# Interface mutations in a minibinder against 7-cyano-7-deazaguanine synthase

The binder covers a surface formed by two helices and their neighbouring loops on 7-cyano-7-deazaguanine synthase from unclassified Cyanobacteriota. Leucine, methionine and alanine side chains lie there among polar and charged groups. The binder has 66 residues and meets this surface mainly through its second and third helices.

Target sequence: MMMSVRKKAVSLLSAGLDSTMALALAVHQDTLDVVLALTVDYGQRAAGQEICHARAIAAHYEVPHRVVELPWFADLLPEAFKATDGEAEPHWGAADQQSDTFFEAQPVWVPNRNGVLLNVAAAYAEASGAEVVLFGGNAEEAQRFPDNTEAFQQAINHSLSYSTQTHVTVHCPVQQMTKADMIAMAKGLEALGESVPLASVWSCYGDGPKPCGHCPSCVRLKNALTDQAHALAGSMFAGCSA

Starting binder sequence: NEEFEELEEEIKEALENKDYEELFKVMEDFKEELEEIEDDEEDEEEAEEYKERFLEILREYLNSQQ

Computed backbone of the complex, before any changes:
Amino acid sequence: MMMSVRKKAVSLLSAGLDSTMALALAVHQDTLDVVLALTVDYGQRAAGQEICHARAIAAHYEVPHRVVELPWFADLLPEAFKATDGEAEPHWGAADQQSDTFFEAQPVWVPNRNGVLLNVAAAYAEASGAEVVLFGGNAEEAQRFPDNTEAFQQAINHSLSYSTQTHVTVHCPVQQMTKADMIAMAKGLEALGESVPLASVWSCYGDGPKPCGHCPSCVRLKNALTDQAHALAGSMFAGCSA
Amino acid sequence: NEEFEELEEEIKEALENKDYEELFKVMEDFKEELEEIEDDEEDEEEAEEYKERFLEILREYLNSQQ
């Protein structure tokens, strides 16, 4: 019985597809013991929904869940992502009905977000004796967001070799997957009796009762679900028939 | 079972090549073969053994990516 000691891992869990699937794959790694899932409230509009859905996802895998609040970060957010005090939701292009206008007018870049969030998770990992941070970084997102690249992961791990005494490392189980690949993997796991809580995913930038179906994140998820003929394409989003 | 052994090798190859489109196709075929066993033979233990072998293949692949 020469079993390796499992490394403790902290999941950076935002309830989006990418972070959900990173956790789902990591629980199948018998070299890892996922001991904590963290959701960060940095003042984003979707924070309440992300927390609620991440709690459900973590509970599905029997992983303890914590919320970390970074209220100082809220002032740095682009207007589209800020929590509102009753103002109308941002226009992602739907109000204009023109095909070419709102990508340029609605910046989606959150300043240094993954740099901040990964170091927050690494601090929790170091303090709790965990050696790994799970991150949903992937090549599809890396086409638009350089903080999802493998090069960024390597750079942050190099930095953590200096800034953590335990040499915490970031691990990205979905690095080589598209969203369609992640959905296909989830379907395969379900066929083999391993439930994946895709219905609990929250990728929407908004804070309504259901994912809005029209923000850039919802469009990407809906397209991937449709591509994989997943039943959630017809039921997950606001305005789907009952 | 020769059909499951072939599918297992195809899964290993797709994973090694990071060919997730092929992996999805093979997983669909695997699911279909499992459903045929459950319908025709009433041997839930055999189907469970094939599911566990697939999970072992996935586990070995994921462990190698660390």

All structures and effects on binding are computed predictions, not measurements. Each mutant is made from, and compared with, the best design so far, called the parent. Mutations are always in the binder.

## 1. Lysine 51 to glutamate

Lys51, in helix 3, rests against target Leu192. Its mutation to glutamate is predicted to be affinity-reducing, and the parent is retained. Glu51 has no stable contact, although binder Arg59 gains a salt bridge to target Asp30. The shorter, acidic side chain probably packs less well and may be repelled by target Glu194.

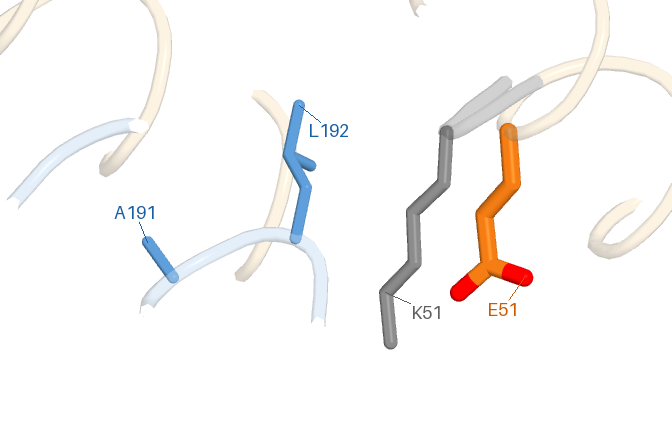
Lysine 51 to glutamate near target Ala191 and Leu192, with the old side chain in gray, the new one in orange and target residues in blue. The close-ups each come from a single predicted structure, whose polar contacts are dashed; the text follows the consensus of the predictions, so the two can differ.

## 2. Phenylalanine 30 to lysine and leucine 55 to proline

Phe30, in helix 2, contacts target Leu192, and Leu55, in helix 3, contacts target Glu194. The predicted outcome is a large loss of affinity, and the pair is discarded. The mutant cannot be placed reliably on the target. A charge at a hydrophobic contact and a proline within a helix are both plausible causes.

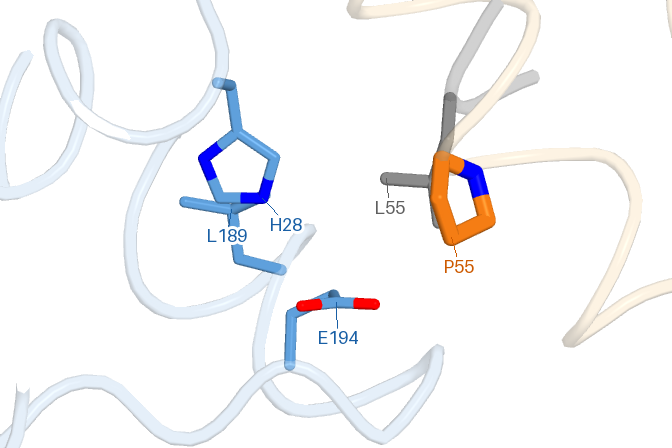
Leucine 55 to proline, with target His28, Leu189 and Glu194.

## 3. Glutamate 28 to arginine and leucine 62 to methionine

Glu28, in helix 2, forms a salt bridge with target Lys187. Leu62, in helix 3, lies against target Leu25 and Gln29 and makes a backbone hydrogen bond to the latter. The sequence containing both mutations is predicted to bind more loosely and is dropped. Its binding geometry is uncertain. Arginine may be repelled by Lys187, or flexible methionine may fit less well than leucine.

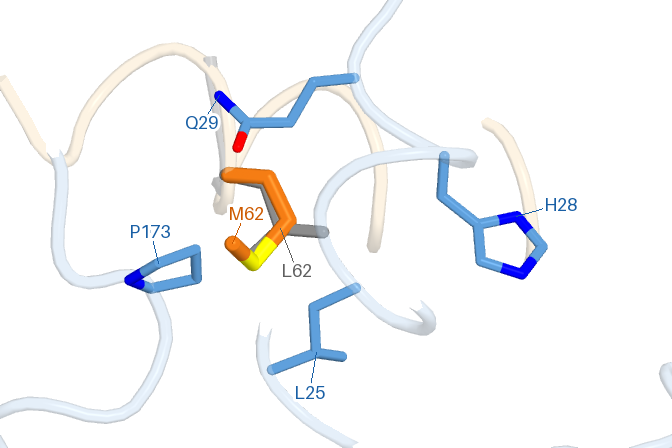
Leucine 62 to methionine, with target Leu25, His28, Gln29 and Pro173.

## 4. Glutamine 66 to methionine

Gln66, at the C-terminus, hydrogen-bonds to target Thr31. With methionine here, the binder is expected to bind more tightly, and this mutant becomes the parent. Met66 settles against Leu32 and His171 in the target's strands. This packing is presumably worth more than a hydrogen bond at a chain end, where water competes readily.

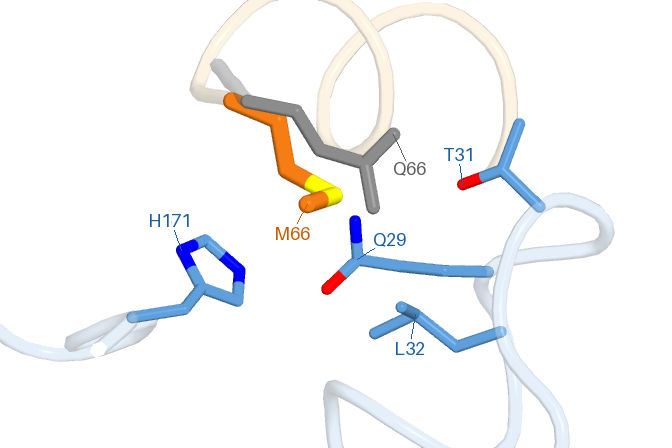
Glutamine 66 to methionine, with target Gln29, Thr31, Leu32 and His171.

## 5. Leucine 23 to isoleucine and leucine 58 to asparagine

Leu23, in helix 2, and Leu58, in helix 3, both touch target Met185. If the two mutations are introduced, binding is predicted to weaken, so the parent stands. Ile23 keeps its contact, whereas Asn58 only grazes target His28. Binder Arg59 gains contacts with target His28 and Gln29, but Leu55 and Leu62 lose target Glu194 and Leu25, respectively. Lost hydrophobic packing at position 58 is the likelier cause, though it is not isolated.

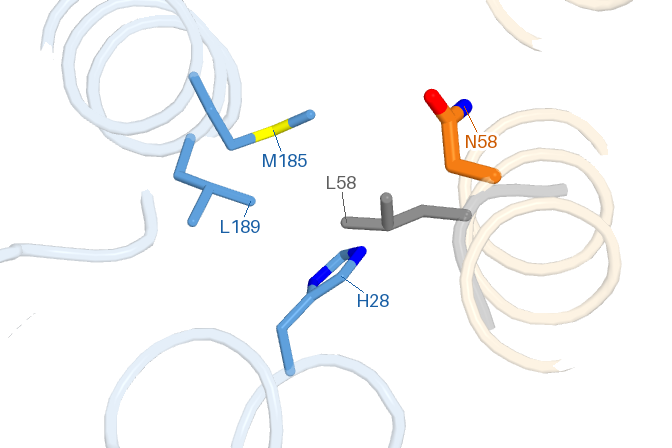
Leucine 58 to asparagine, with target His28, Met185 and Leu189.

## 6. Phenylalanine 24 to leucine and asparagine 63 to leucine

Phe24, in helix 2, covers target Lys187 and Gly188, while Asn63, in helix 3, hydrogen-bonds to target Asp30 and Thr31. The pair is computed to be strongly affinity-reducing and is not kept. No dependable bound arrangement emerges. A leucine side chain cannot replace the hydrogen bonds of Asn63, which may explain the loss, although position 24 could contribute.

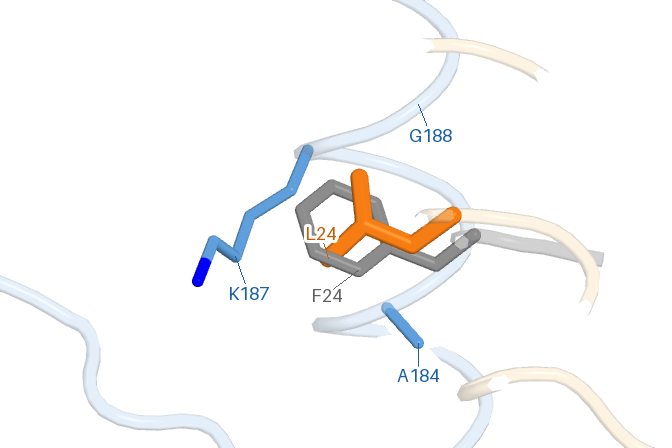
Phenylalanine 24 to leucine, with target Ala184, Lys187 and Gly188.

## 7. Tyrosine 20 to phenylalanine

Tyr20, in helix 2, sits against target Met177, Asp181 and Met185. The predicted outcome is essentially no change in affinity, and tyrosine stays. Phe20 contacts target Gln176, Met177 and Asp181, suggesting that the ring supplies the packing and the hydroxyl adds little.

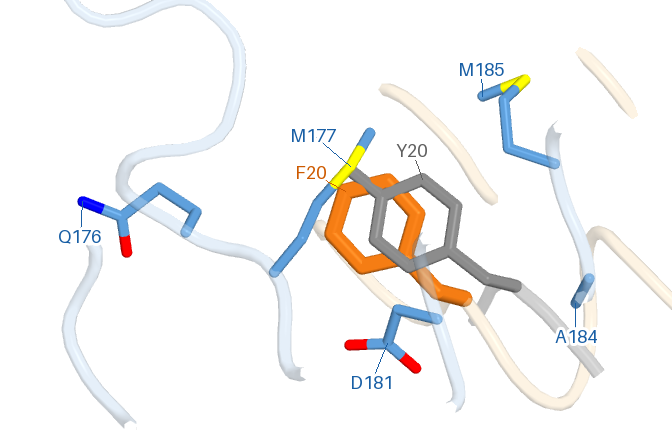
Tyrosine 20 to phenylalanine, with target Gln176, Met177, Asp181, Ala184 and Met185.

## 8. Asparagine 63 to aspartate and methionine 66 to glutamine

Asn63 hydrogen-bonds to target Asp30 and Thr31, and Met66 touches target Leu32 and His171. The sequence containing both mutations is modelled as binding about as tightly as the parent, which is retained. Asp63 hydrogen-bonds to Thr31 and the backbone of Asp30, despite the nearby like charge. Gln66 bonds to Thr31 and touches His171. Because glutamine reverses an earlier gain, aspartate may be compensating.

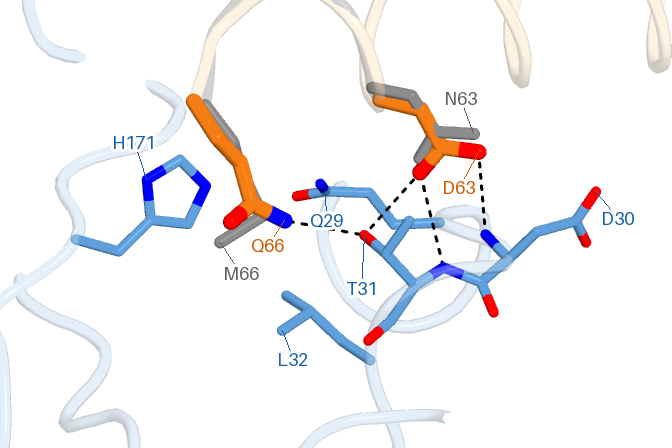
Asparagine 63 to aspartate and methionine 66 to glutamine, with target Gln29, Asp30, Thr31, Leu32 and His171.

## 9. Leucine 55 to asparagine and leucine 62 to serine

Leu55 meets target Glu194, and Leu62 meets target Leu25 and Gln29. With both replaced, the binder is expected to bind much less tightly, and the leucines stay. The modelled complex is too uncertain to assign contacts. Small polar residues probably strip helix 3 of much of its hydrophobic face.

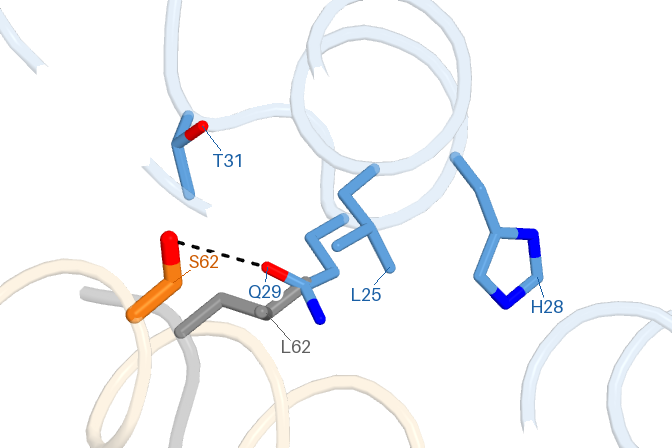
Leucine 62 to serine, with target Leu25, His28, Gln29 and Thr31.

## 10. Lysine 31 to arginine and asparagine 63 to lysine

Lys31, in helix 2, leans on target Ala191, and Asn63 bonds to target Asp30 and Thr31. If these mutations are introduced, predicted binding weakens, and neither is kept. Arg31 still touches Ala191. Lys63 forms a salt bridge with Asp30 but lacks the former hydrogen bonds. This target loop may prefer a short hydrogen-bonding group to an opposite charge, though an effect of Arg31 cannot be excluded.

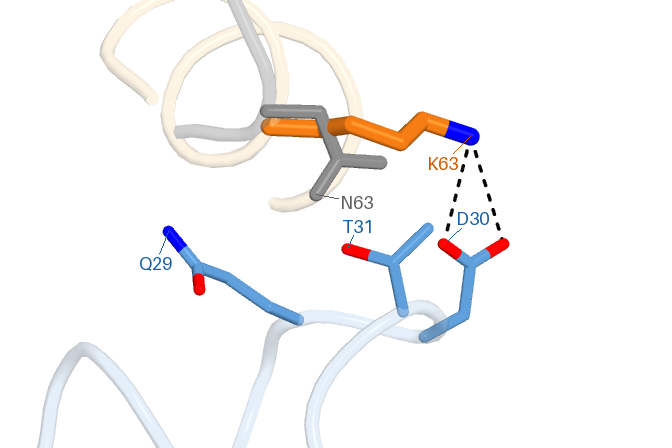
Asparagine 63 to lysine, with target Gln29, Asp30 and Thr31.

## 11. Glutamate 2 to leucine and glutamate 21 to isoleucine

Glu2, in helix 1, has no persistent target contact, and Glu21, in helix 2, only brushes target Gln228. The pair is predicted to be affinity-enhancing and joins the parent. Ile21 packs against target Ala180, binder Leu55 gains target Leu192, and Leu2 remains without a partner. The added nonpolar packing is a plausible cause, but an indirect effect of Leu2 is also possible.

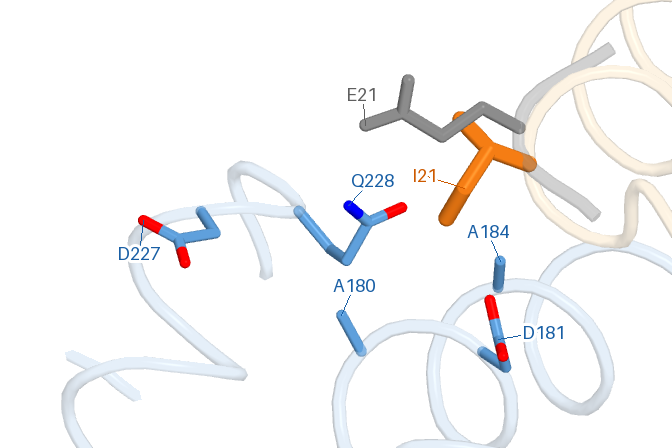
Glutamate 21 to isoleucine, with target Ala180, Asp181, Ala184, Asp227 and Gln228.

## 12. Leucine 58 to tryptophan and leucine 62 to tryptophan

Leu58 contacts target Met185 and Leu189, and Leu62 contacts target Leu25 and Gln29. The predicted outcome is a large loss of affinity, leaving the parent unchanged. Trp58 keeps the same partners, while Trp62 reaches target Leu25, Met177 and Met185 and preserves the backbone bond to Gln29. The contacts alone do not explain the loss; the bulky rings may prevent helix 3 from seating closely.

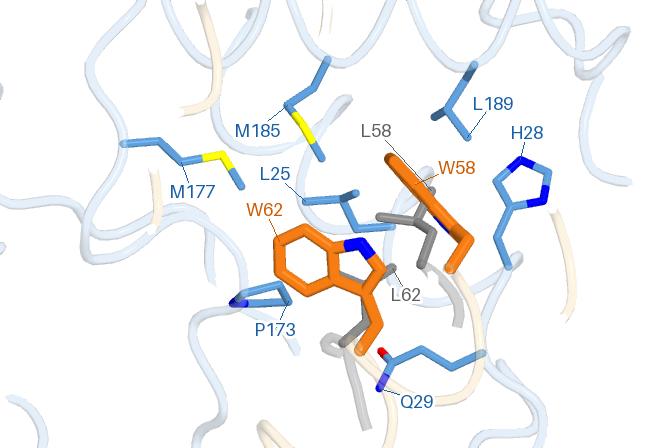
Leucines 58 and 62 to tryptophan, with target residues including Leu25, Gln29, Met177, Met185 and Leu189.

## 13. Leucine 55 to valine and leucine 58 to phenylalanine

Leu55 spans target Leu192 and Glu194, and Leu58 lies on target Met185 and Leu189. The sequence containing both mutations is predicted to bind far more loosely and is set aside. Val55 retains only Leu192, while Phe58 keeps both partners. Binder Leu62 gains target His28, and binder Lys31 loses target Ala191. Both replacements are hydrophobic, so shape seems to matter at one or both positions.

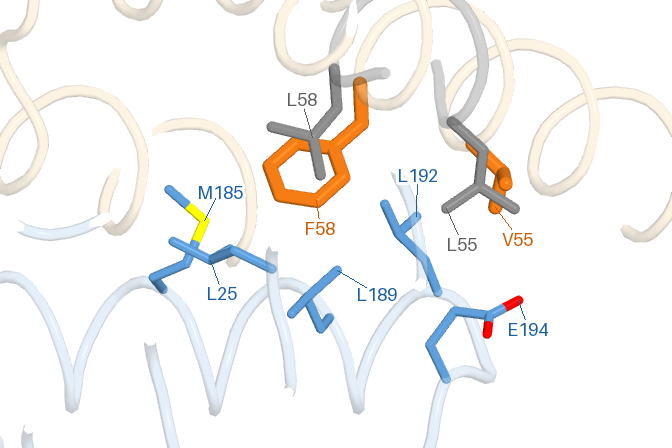
Leucine 55 to valine and leucine 58 to phenylalanine, with target Leu25, Met185, Leu189, Leu192 and Glu194.

## 14. Phenylalanine 54 to histidine

Phe54, in helix 3, presses against target Leu192. With histidine here, the binder is expected to bind much less tightly, and phenylalanine stays. His54 still touches Leu192, so no lost partner accounts for the result. Its smaller, polar ring is probably a poor cover for leucine and costly to remove from water.

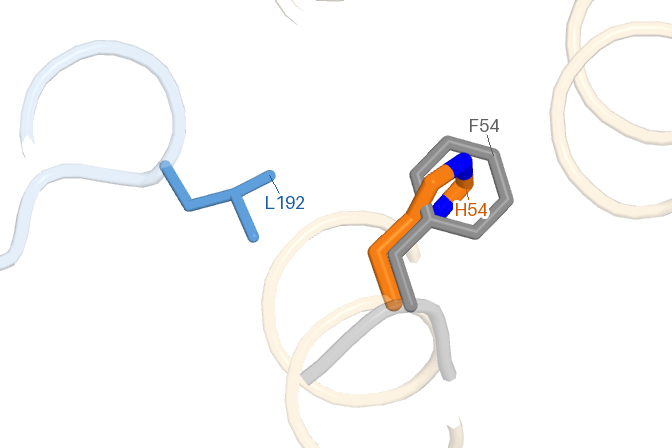
Phenylalanine 54 to histidine, with target Leu192.

## 15. Isoleucine 21 to alanine and leucine 55 to isoleucine

Ile21 touches target Ala180, and Leu55 touches target Leu192 and Glu194. If both mutations are introduced, binding is predicted to weaken sharply, so the parent stands. Ala21 has no lasting contact, and Ile55 keeps only Glu194. Each mutation removes a nonpolar contact, and either may contribute. Like valine, isoleucine branches next to the backbone, which may suit position 55 poorly.

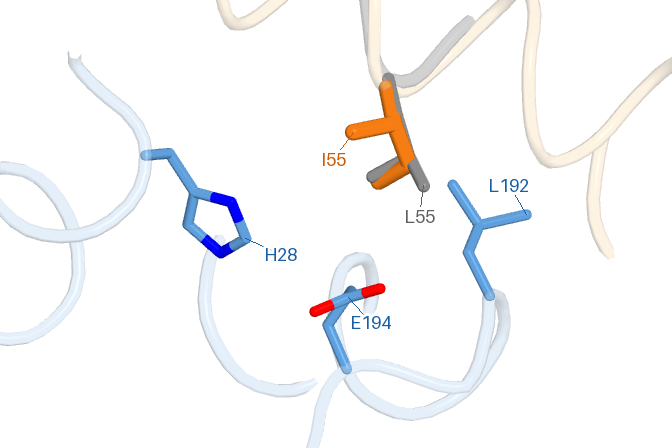
Leucine 55 to isoleucine, with target His28, Leu192 and Glu194.

## 16. Glutamate 28 to isoleucine

Glu28, initially paired with target Lys187, has no stable target contact in this parent. Its mutation to isoleucine is computed to be affinity-enhancing and is carried forward. Ile28 only skims target Ala191. Binder Phe24 and Met27 gain target Gly188 and Leu189, respectively, while Leu55 and Leu58 lose target Leu192 and Met185. These contacts offer no clear explanation, but helix 2 may settle more favorably without the charge.

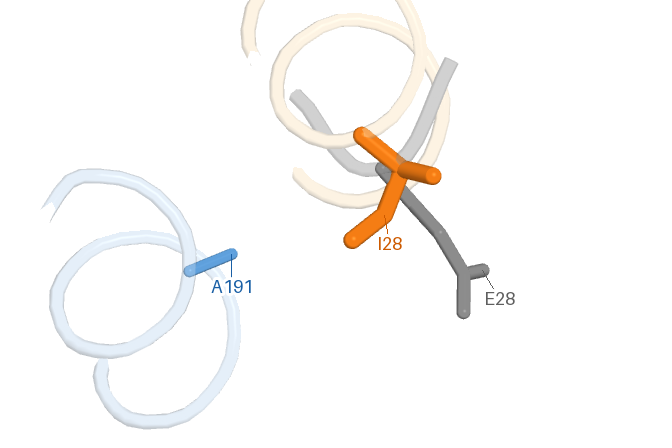
Glutamate 28 to isoleucine, with target Ala191.

## 17. Lysine 51 to arginine and asparagine 63 to aspartate

Lys51 now hydrogen-bonds to the backbone of target Leu192 and forms a salt bridge with target Glu194. Asn63 bonds to target Asp30 and Thr31. The predicted outcome is a gain of affinity, and the mutant becomes the parent. Arg51 keeps the backbone bond but not the salt bridge. Asp63 hydrogen-bonds to target Gln29 and Thr31 and to the backbone of Asp30 and Thr31. This network may outweigh repulsion from Asp30, consistent with mutant 8, although neither mutation is tested alone.

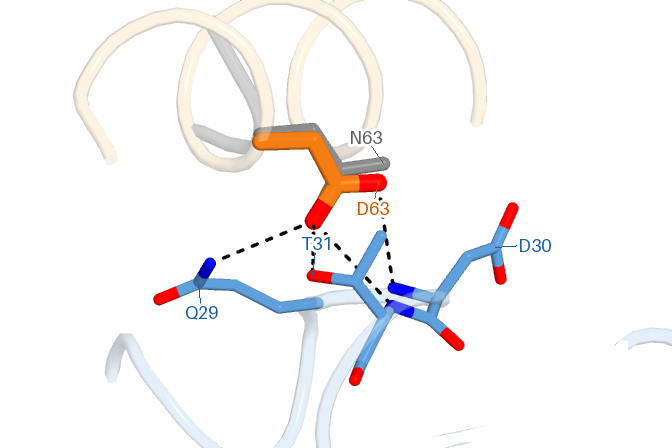
Asparagine 63 to aspartate, with target Gln29, Asp30 and Thr31.

## 18. Leucine 23 to alanine and phenylalanine 24 to glycine

Leu23 contacts target Met185, and Phe24 covers target Ala184, Lys187 and Gly188. The sequence containing both mutations is predicted to bind more tightly and is adopted. Ala23 and Gly24 make only glancing contacts. Binder Ile21 and Met27 gain packing against target Ala180 and Met185, respectively, and Arg51 gains a salt bridge to target Glu194. Binder Leu58 loses target His28, and Arg59 loses its salt bridge to target Asp30. Less bulk may let neighbouring side chains fit the target helix better.

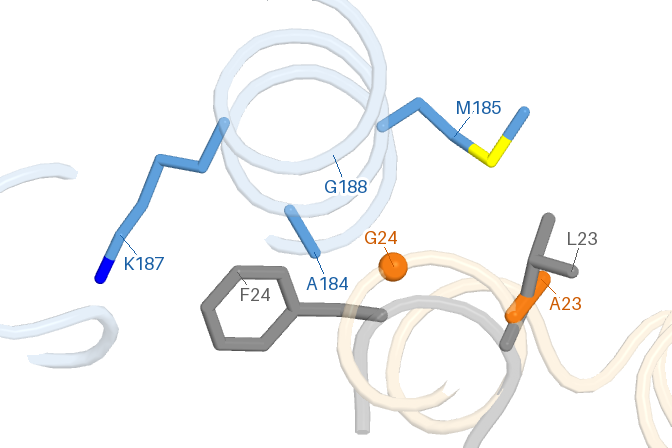
Leucine 23 to alanine and phenylalanine 24 to glycine, with target Ala184, Met185, Lys187 and Gly188.

## Final design and preferences of the target

Mutant 18 is the best design overall, with a confidently modelled interface and far better predicted binding than the start. It carries Leu2, Ile21, Ala23, Gly24, Ile28, Arg51, Asp63 and Met66.

Final binder sequence: NLEFEELEEEIKEALENKDYIEAGKVMIDFKEELEEIEDDEEDEEEAEEYRERFLEILREYLDSQM

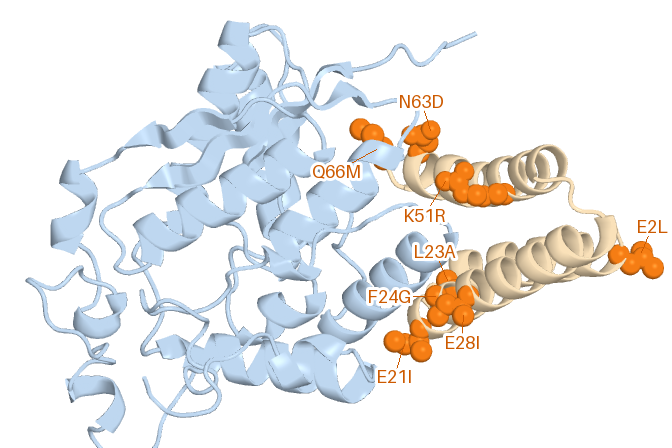
The final complex, with the target in pale blue, the binder in pale orange and side chains that differ from the start as orange spheres.

The predictions favor a hydrophobic face of well-matched shape. Binder Met27, Phe30, Phe54 and Leu55 gather around target Leu192, and Leu62 covers target Leu25 and Gln29. Phe54 has the most direct support. Every mutant replacing leucine 55, 58 or 62 fares worse, whether with polar, aromatic or other aliphatic residues, although all are double mutants.

On helix 2, the predictions accept tyrosine or phenylalanine at position 20 and favor isoleucine at 28, probably isoleucine at 21, and small residues at 23 and 24 together. At the edges, they favor a positive side chain at 51 near target Glu194, a short hydrogen-bond acceptor at 63 against the target's Gln29–Thr31 loop, and methionine at 66 against target Leu32 and His171. They argue against glutamate at 51 and histidine at 54 and, less directly, against lysine at 30, proline in helix 3, and leucine or lysine at 63.